# Refining an antibody against a plant BRCT domain

The starting design is an antibody Fv, a paired heavy and light variable domain, modelled against a BRCT domain-containing protein from flowering plants (Mesangiospermae). Every structure and outcome here is computed: a prediction, not an assay, settles how each design ranks.

Target sequence, possibly one domain of the full protein: MTEGSSPAKTFVGVRFLLLGFDPFDEHQVRSKLVDCGGEDVAYYSPNCTHVIVDKIVYDDPVCVAARNDAKTLVTALWVHHSFDVGLPIDPTSALLEAGDLFH

Starting design: VH: QVQLKESGPGLVAPSQSLSITCTVSGFSLEDAAINWVRQPPEKGLEWLGMINPSGTKDYNSALKSRLSITKDNSKSQVFLKMNSLQTDDTARYYCAMLTGVRGLAYWGQGTLVTVSA VL: NIMMTQSPSSLAVSAGEKVTMSCKSSQSFLGDISGDYVMAWYQQKPGQSPKLLIYWGSNRYSGVPDRFTGSGSGTDFTLTINSVQTEDLAVYYCHQFGSDFTFGGGTKLEIK

Folding the sequences together gives this model.
């Protein structure tokens, strides 16, 4: 029996927008998403489910918009870790791993 | 330096097909969302469609049945095909690069296409 | 399909004056999308390709002078030029990225 999901299906249903990456990092992130069923929508729209940014800045307009529109707002670590596990992980887990741990 | 340049036929007869090539330099098409926009003489801008980095296409719903956008990443070229041309398809045709949160930041100079018998 | 209506269709002002132009969408994206964050403004000078001025309703693109200000929400958006310069002679277009990426009809700015 295979795992609960394969890498090829990890991001099925994810319609994503990538923002703020340098070209090399963006390419790496996009490849993992698309190879595993994600759809690159290239722009912010009602069809977009995930906004994936290089860095979450609370008051940045895209971050405000994503929260107001109830879109999943994550960094590249969510993509990399979900890819490695073969399942979409909890977005809040990826944020804690990306930053310094609190005391 | 990102540059886009359109190349098209200039003059096309009604009922024929239009083919225009957008050549992109200074940026990889694997990471670019390329849009097509046209402008009839002395009129406004009309979005035609786009091809995103993964090759997924999105078209103006009013024109979708006549449009096809494709690309060749190895040649850094994006292709627009439009079928069943009419005289009101006379316009300057632009390609432009969408930068997500920044809109259409890079534009070609456009190529004029005249549809005339 | 979302219609974008710009007004006025043209206007003329003296250099140094404040200009405000309007863009109104036929539908609101409230609920799933913020209109402020999917709206852009473009400047097209005579004989030139359009240039991006404002993205996400209010953010100035790189190199755009601070006299250009975008604002608005819901269905009503404005572009303001606080002190018009002679080089601002152009047609200005709004553009939405919600559905069919519709442009407004344009506002032509002339300098008296």
């Amino acid at each position: 029996m295979t795992e609960g999901s394969s890498p090829a299906k990890t991001f099925v249903g994810v319609r994503f927008l990538l923002l703020g990456f340098d070209p090399f990092d963006e390419h790496q992130v996009r490849s993992k998403l698309v190879d595993c069923g994600g759809e690159d929508v290239a722009y912010y729209s009602p069809n977009c489910t995930h906004v994936i940014v290089d860095k979450i800045v609370y008051d940045d307009p895209v971050c405000v918009a994503a929260r107001n529109d109830a879109k999943t707002l994550v960094t590249a670590l969510w993509v990399h870790h979900s890819f490695d596990v073969g399942l979409p992980i909890d977005p809040t887990s990826a944020l804690l791993e990306a930053g310094d741990l609190f005391h | 330096q990102v540059q886009l340049k359109e190349s098209g036929p200039g003059l096309v007869a009604p009922s024929q097909s239009l083919s225009i090539t957008c050549t992109v330099s200074g940026f990889s098409l694997e990471d670019a969302a390329i849009n097509w926009v046209r402008q009839p003489p002395e009129k406004g801008l009309e979005w035609l469609g786009m091809i995103n980095p993964s090759g997924t296409k999105d078209y103006n719903s009013a024109l979708k049945s006549r449009l096809s956008i494709t690309k060749d990443n190895s040649k850094s070229q994006v292709f627009l095909k439009m079928n069943s041309l009419q005289t009101d398809d006379t316009a300057r045709y632009y390609c432009a690069m969408l930068t997500g949160v920044r809109g259409l930041a890079y534009w070609g100079q456009g190529t004029l296409v005249t549809v005339s018998a | 399909n979302i219609m974008m209506t710009q007004s006025p269709s043209s206007l003329a002002v003296s250099a140094g004056e404040k200009v405000t132009m309007s863009c109104k969408s036929s539908q609101s994206f409230l609920g799933d999308i913020s209109g402020d964050y999917v709206m852009a403004w473009y400047q097209q000078k005579p004989g030139q390709s359009p240039k991006l001025l404002i993205y996400w309703g209010s953010n100035r693109y790189s190199g755009v002078p601070d006299r250009f200000t975008g604002s608005g929400s819901g269905t009503d958006f404005t572009l303001t030029i606080n002190s018009v310069q002679t080089e601002d002679l152009a047609v200005y277009y709004c553009h939405q990225f919600g559905s069919d990426f519709t442009f407004g009809g344009g506002t032509k700015l002339e300098i008296k």

Binder residues carry H: or L: for the heavy or light chain and are numbered sequentially along each chain. Residues without a prefix belong to the target.

The Fv sits over a target loop running from E39 to P46. H:M50, H:L98 and L:F101 gather around Y43, which also hydrogen-bonds to H:D58. On one side, H:D31 forms a salt bridge with the helical residue R30, and H:N52 hydrogen-bonds to the backbone of D40. On the other, the light chain covers Y44 to P46 and the helical surface from P61 to D69, while H:V101 reaches L19 and V62.

Each step makes one or two substitutions in the incumbent, the best design so far, and is compared with it.

## CDR-H3 and the pocket around Y43

Step 1, H:R102->G, ranks higher and becomes the incumbent. Neither residue holds a lasting contact with the target. Elsewhere, H:V101 lets go of L19 and V62, and L:Y37 leaves V64. These losses do not explain the gain, though glycine may let CDR-H3 adopt a more suitable shape.

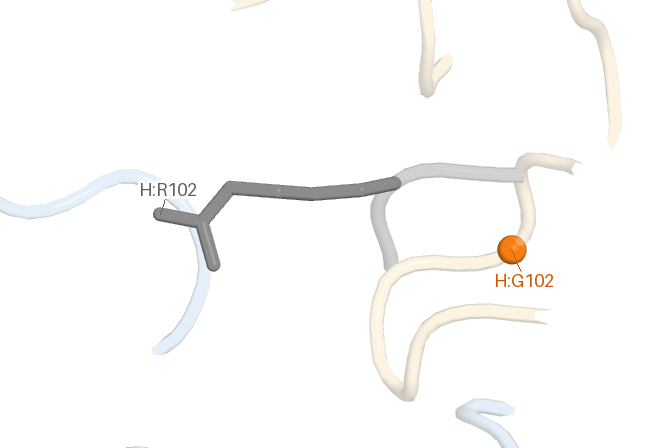
H:R102->G, with the old binder laid onto the new pose and no target residue near enough to draw; close-ups show old side chains in gray, new ones in orange and target residues in blue. Each close-up shows one of several predicted models, with close polar atoms joined by dashes; only those that persist from model to model count as bonds in the text.

Step 2, H:G100->L, is predicted to bind far worse. The glycine just grazes L19 on a target strand, and with leucine the binder has no reliable placement. A hydrophobic side chain might seem a natural partner for L19, but this position may depend on glycine's compactness or backbone freedom.

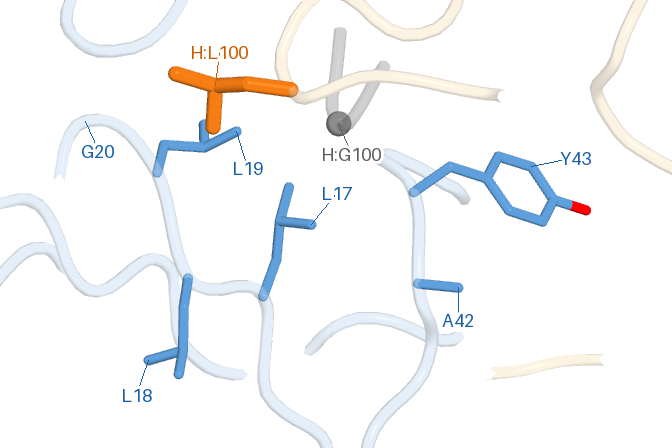
H:G100->L laid onto the earlier design's pose, beside target residues L17 to G20, A42 and Y43.

In step 3, H:M50->E + L:F97->Y, predicted binding is sharply reduced. In the incumbent, H:M50 rests against Y43 and L:F97 brushes it, but the variant yields no trustworthy pose. Burying a carboxylate beside that aromatic ring could be costly, although the tyrosine may share the blame.

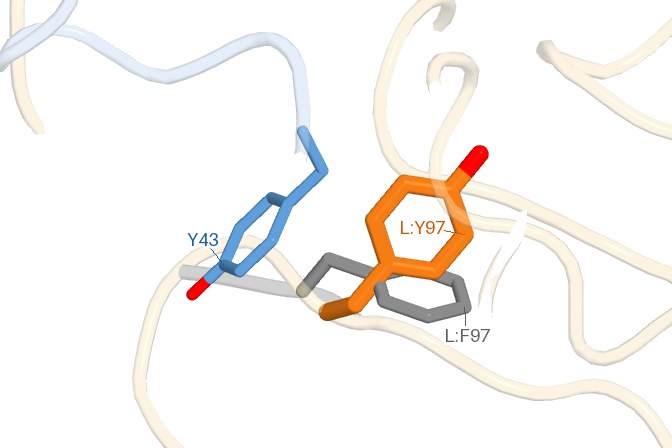
L:F97->Y beside target Y43.

Step 4, H:M50->I + H:G100->Y, ranks far lower. Again the complex is too uncertain to read. Isoleucine keeps the hydrophobic character of the methionine against Y43 but is branched and less adaptable, while tyrosine puts a large ring near L19. Their effects cannot be separated.

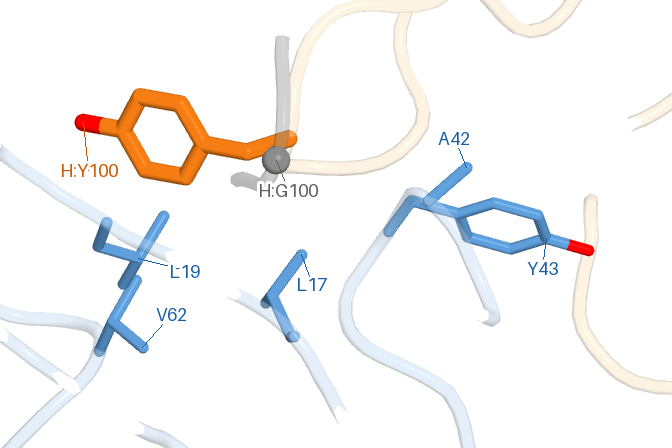
H:G100->Y among target residues L17, L19, A42, Y43 and V62.

Step 5 tries H:P53->E + H:G100->Y, and this design also ranks far lower. It settles into no dependable pose. H:P53 in CDR-H2 lies against R30 and D40, so a glutamate could be attracted by one and repelled by the other. Losing H:G100 is a plausible cause, given step 2, but this pair does not isolate it.

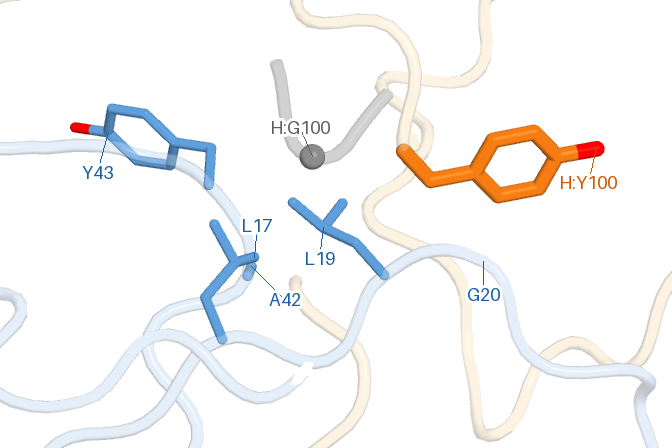
H:G100->Y laid onto the earlier design's pose, near target residues L17, L19, G20, A42 and Y43.

## CDR-L1 and the heavy-chain loops

Step 6, L:I33->A, is predicted to bind worse. In the incumbent this isoleucine only skims D69, and alanine makes no persistent contact. The neighboring L:D32 now presses against D69, bringing like charges together, and H:N52 loses its hydrogen bond to the D40 backbone. The isoleucine may therefore matter more for positioning CDR-L1 than for its own contact.

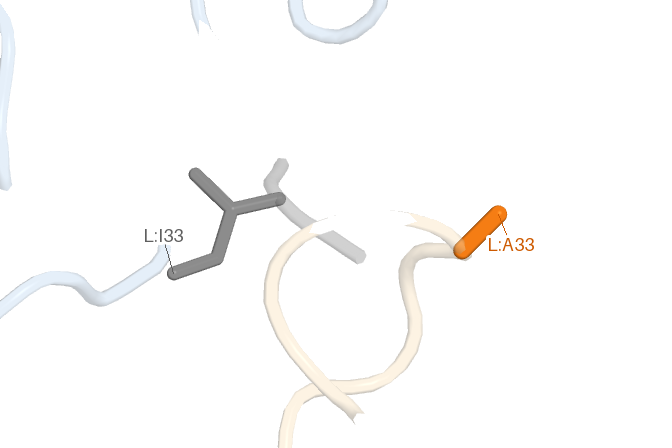
L:I33->A, with the old binder laid onto the new pose and no target residue within drawing range.

With H:G100->R + L:S34->W in step 7, predicted binding is reduced. Arginine reaches L17 and A42 and forms salt bridges with E26 and D40, but comes close to the positive R30. Tryptophan spreads over Y44, S45, P46, D69 and K71, where serine had no stable contact, and L:F97 settles against Y43. Meanwhile, the H:N52 bond to D40 and the H:P53 contact with R30 disappear. The new contacts apparently do not make up for the repulsion and the disturbed CDR-H2.

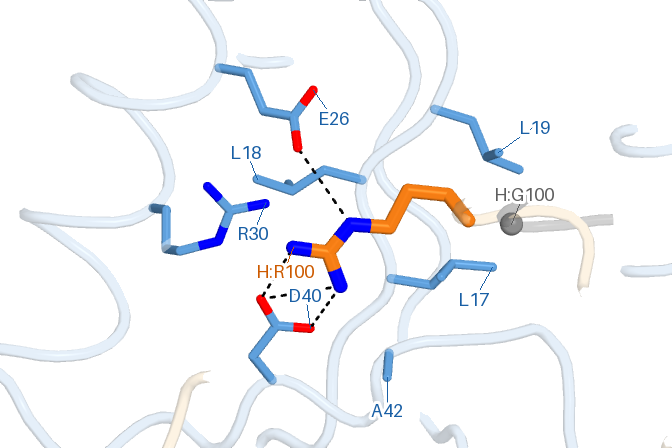
H:G100->R with target residues L17 to L19, E26, R30, D40 and A42.

Step 8, H:S54->Q + L:F97->S, ranks higher, and both substitutions are carried forward. H:S54 had no regular partner, whereas the longer glutamine reaches V34 and hydrogen-bonds to the backbone of G38 and D40. A neutral amide suits this acidic loop because it can bond without adding negative charge. L:S97, though smaller than phenylalanine, makes fuller contact with Y43, perhaps because the ring can sit closer. Either change could account for the gain.

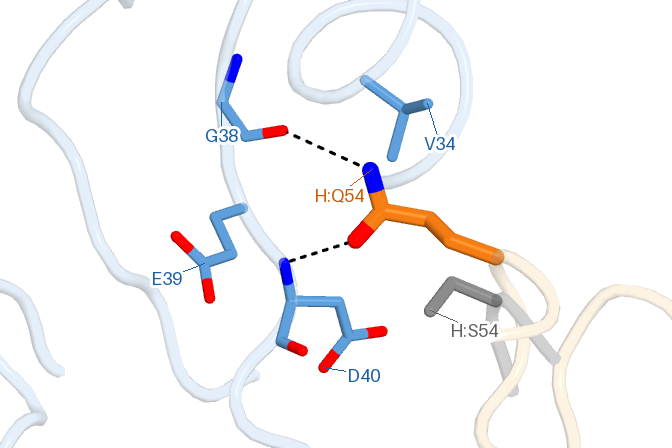
H:S54->Q beside target residues V34, G38, E39 and D40.

For step 9, H:A33->D + H:T99->G, the predicted binding is much worse. H:A33 in CDR-H1 lightly touches A42, H:T99 has no consistent target contact, and the variant cannot be placed with confidence. Aspartate may be unwelcome beside nonpolar A42, or another glycine may leave CDR-H3 too flexible.

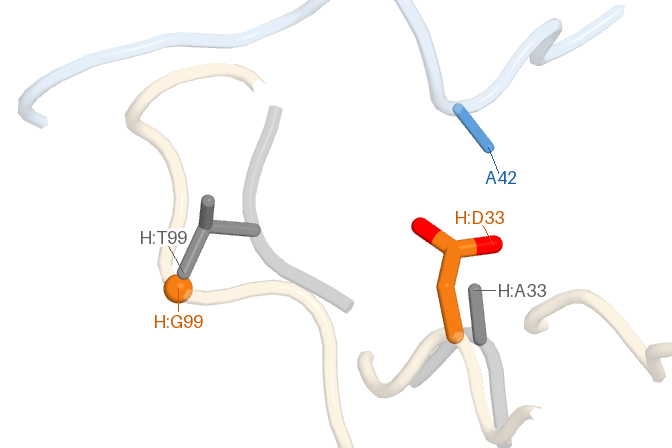
H:A33->D + H:T99->G, with target A42.

## The flanking helices and the central loop

Step 10, H:F27->Y + L:Y37->M, improves predicted binding and gives a new incumbent. H:Y27 keeps the phenylalanine's contact with P23, and its added hydroxyl hydrogen-bonds to E26. L:Y37 lay against Y44, A65 and D69 and bonded to N68. Methionine keeps Y44 and A65, gives up the other contacts and reaches V62, a reasonable fit for a flexible, nonpolar side chain. L:S34 also gains a hydrogen bond to D69. The credit belongs to the pair.

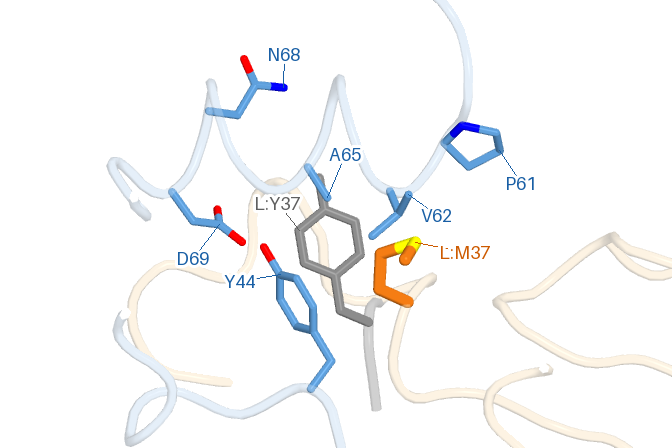
L:Y37->M among target residues Y44, P61, V62, A65, N68 and D69.

Step 11, H:G100->T + L:F101->Y, ranks far lower. Threonine contacts L18, L19 and E26, tyrosine stays against Y43 as phenylalanine did, and H:N35 gains a hydrogen bond to Y43. The contacts do not explain the drop. Every design that replaces H:G100 has fared worse, whether the new side chain is small or large, which suggests a need for glycine's backbone freedom. Here the extra hydroxyl on L:Y101 could also contribute.

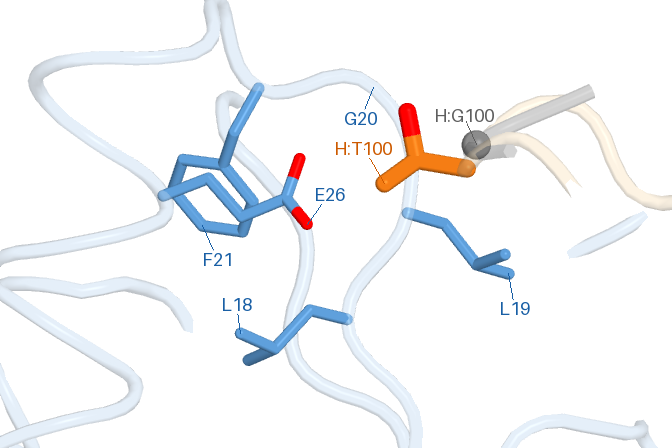
H:G100->T beside target residues L18 to F21 and E26.

Step 12, L:N59->G, leaves predicted binding essentially unchanged, so the incumbent stays. This CDR-L2 asparagine has only a glancing contact with P61, and glycine has none that lasts. The side chain seems to contribute little.

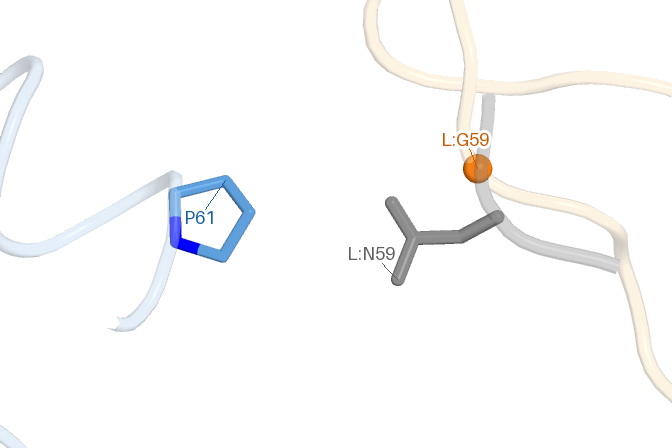
L:N59->G next to target P61.

In step 13, H:L98->I is predicted to bind better and is kept. By now the leucine only brushes A42, while isoleucine sits against both A42 and Y43. H:Q54 also gains close contact with E39 and D40. The two side chains are isomers of similar hydrophobicity, so the gain probably comes from shape: branching nearer the backbone seems to fit this loop more snugly.

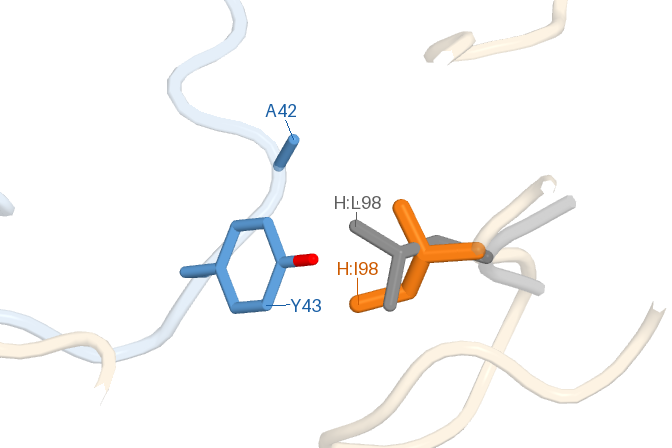
H:L98->I against target A42 and Y43.

Step 14, L:D32->G + L:S97->F, ranks far lower. Glycine grazes D69 just as aspartate did, and the restored phenylalanine contacts Y43 as serine did. The main changes lie in the heavy chain. H:Q54 gains a bond to the G38 backbone but loses its packing against D40, H:P53 leaves R30, and H:I98 leaves A42. Bulk at L:97 may shift the fit, which would agree with steps 3 and 8, but a loosened CDR-L1 could also be responsible.

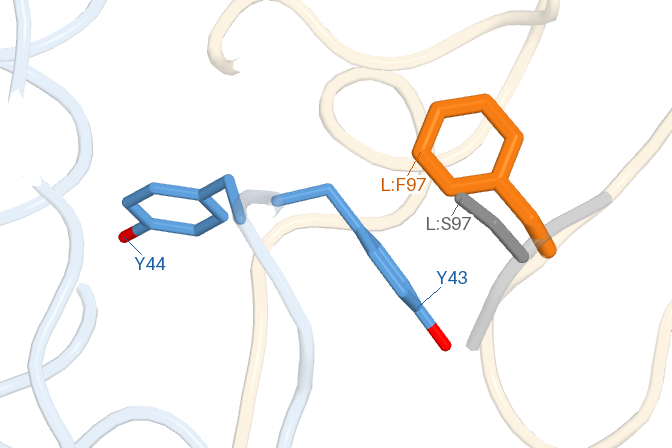
L:S97->F beside target Y43 and Y44.

With step 15, H:D31->Q + H:T56->R, predicted binding falls steeply. H:D31 lies against H27 and R30, with a hydrogen bond to the first and a salt bridge to the second, while H:T56 only skims E39. No credible pose emerges for the variant. Neutral glutamine cannot keep the salt bridge, a likely cost, though the bulky arginine is never tested alone.

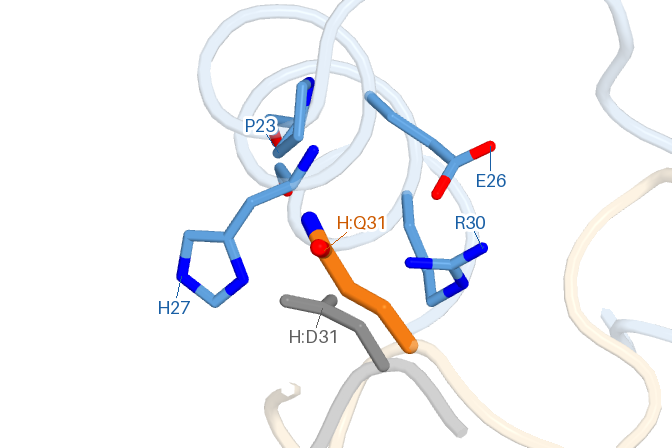
H:D31->Q laid onto the earlier design's pose, with target residues P23, E26, H27 and R30.

## The resulting interface

The best design is the incumbent from step 13, carrying H:F27->Y + H:S54->Q + H:L98->I + H:R102->G + L:Y37->M + L:F97->S. It ranks far higher than the start, and its interface is predicted with confidence.

Final design: VH: QVQLKESGPGLVAPSQSLSITCTVSGYSLEDAAINWVRQPPEKGLEWLGMINPQGTKDYNSALKSRLSITKDNSKSQVFLKMNSLQTDDTARYYCAMITGVGGLAYWGQGTLVTVSA VL: NIMMTQSPSSLAVSAGEKVTMSCKSSQSFLGDISGDMVMAWYQQKPGQSPKLLIYWGSNRYSGVPDRFTGSGSGTDFTLTINSVQTEDLAVYYCHQSGSDFTFGGGTKLEIK

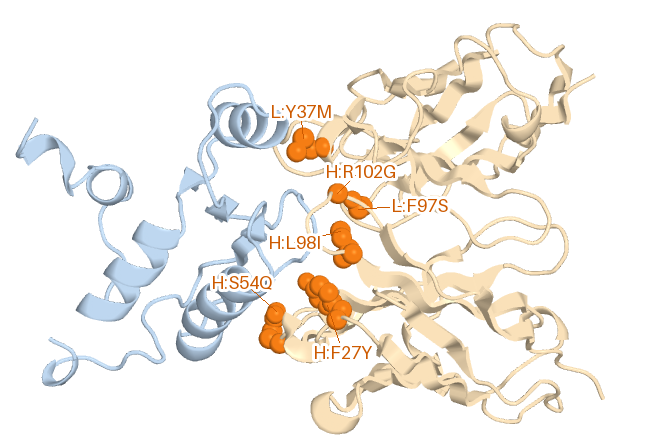
The whole final complex, with the target in pale blue, the binder in pale orange and side chains that differ from the start as orange spheres.

The predictions favor a close, mostly nonpolar fit around target Y43, made by H:M50, H:I98 and L:F101, with a small serine at L:97. Beside it, they favor hydrophobic cover: L:M37 over Y44, V62 and A65, L:W56 over L19 and V62, and L:I33 over S45 and P46.

Polar partners hold the edges. The acidic H:D31 meets H27 and R30, and the hydroxyls of H:Y27 and L:S34 meet E26 and D69. The neutral amides of H:N52 and H:Q54 bond to the D40 backbone, with H:P53 lying between R30 and D40.

In CDR-H3, the predictions favor glycine at both H:100 and H:102. They caution against replacing H:G100, trimming L:I33, or adding contacts at the expense of CDR-H2's hold on R30 and D40. More tentatively, since the evidence comes from paired substitutions, they disfavor acidic residues at H:33 or H:50, an aromatic ring at L:97, and loss of the charge at H:31.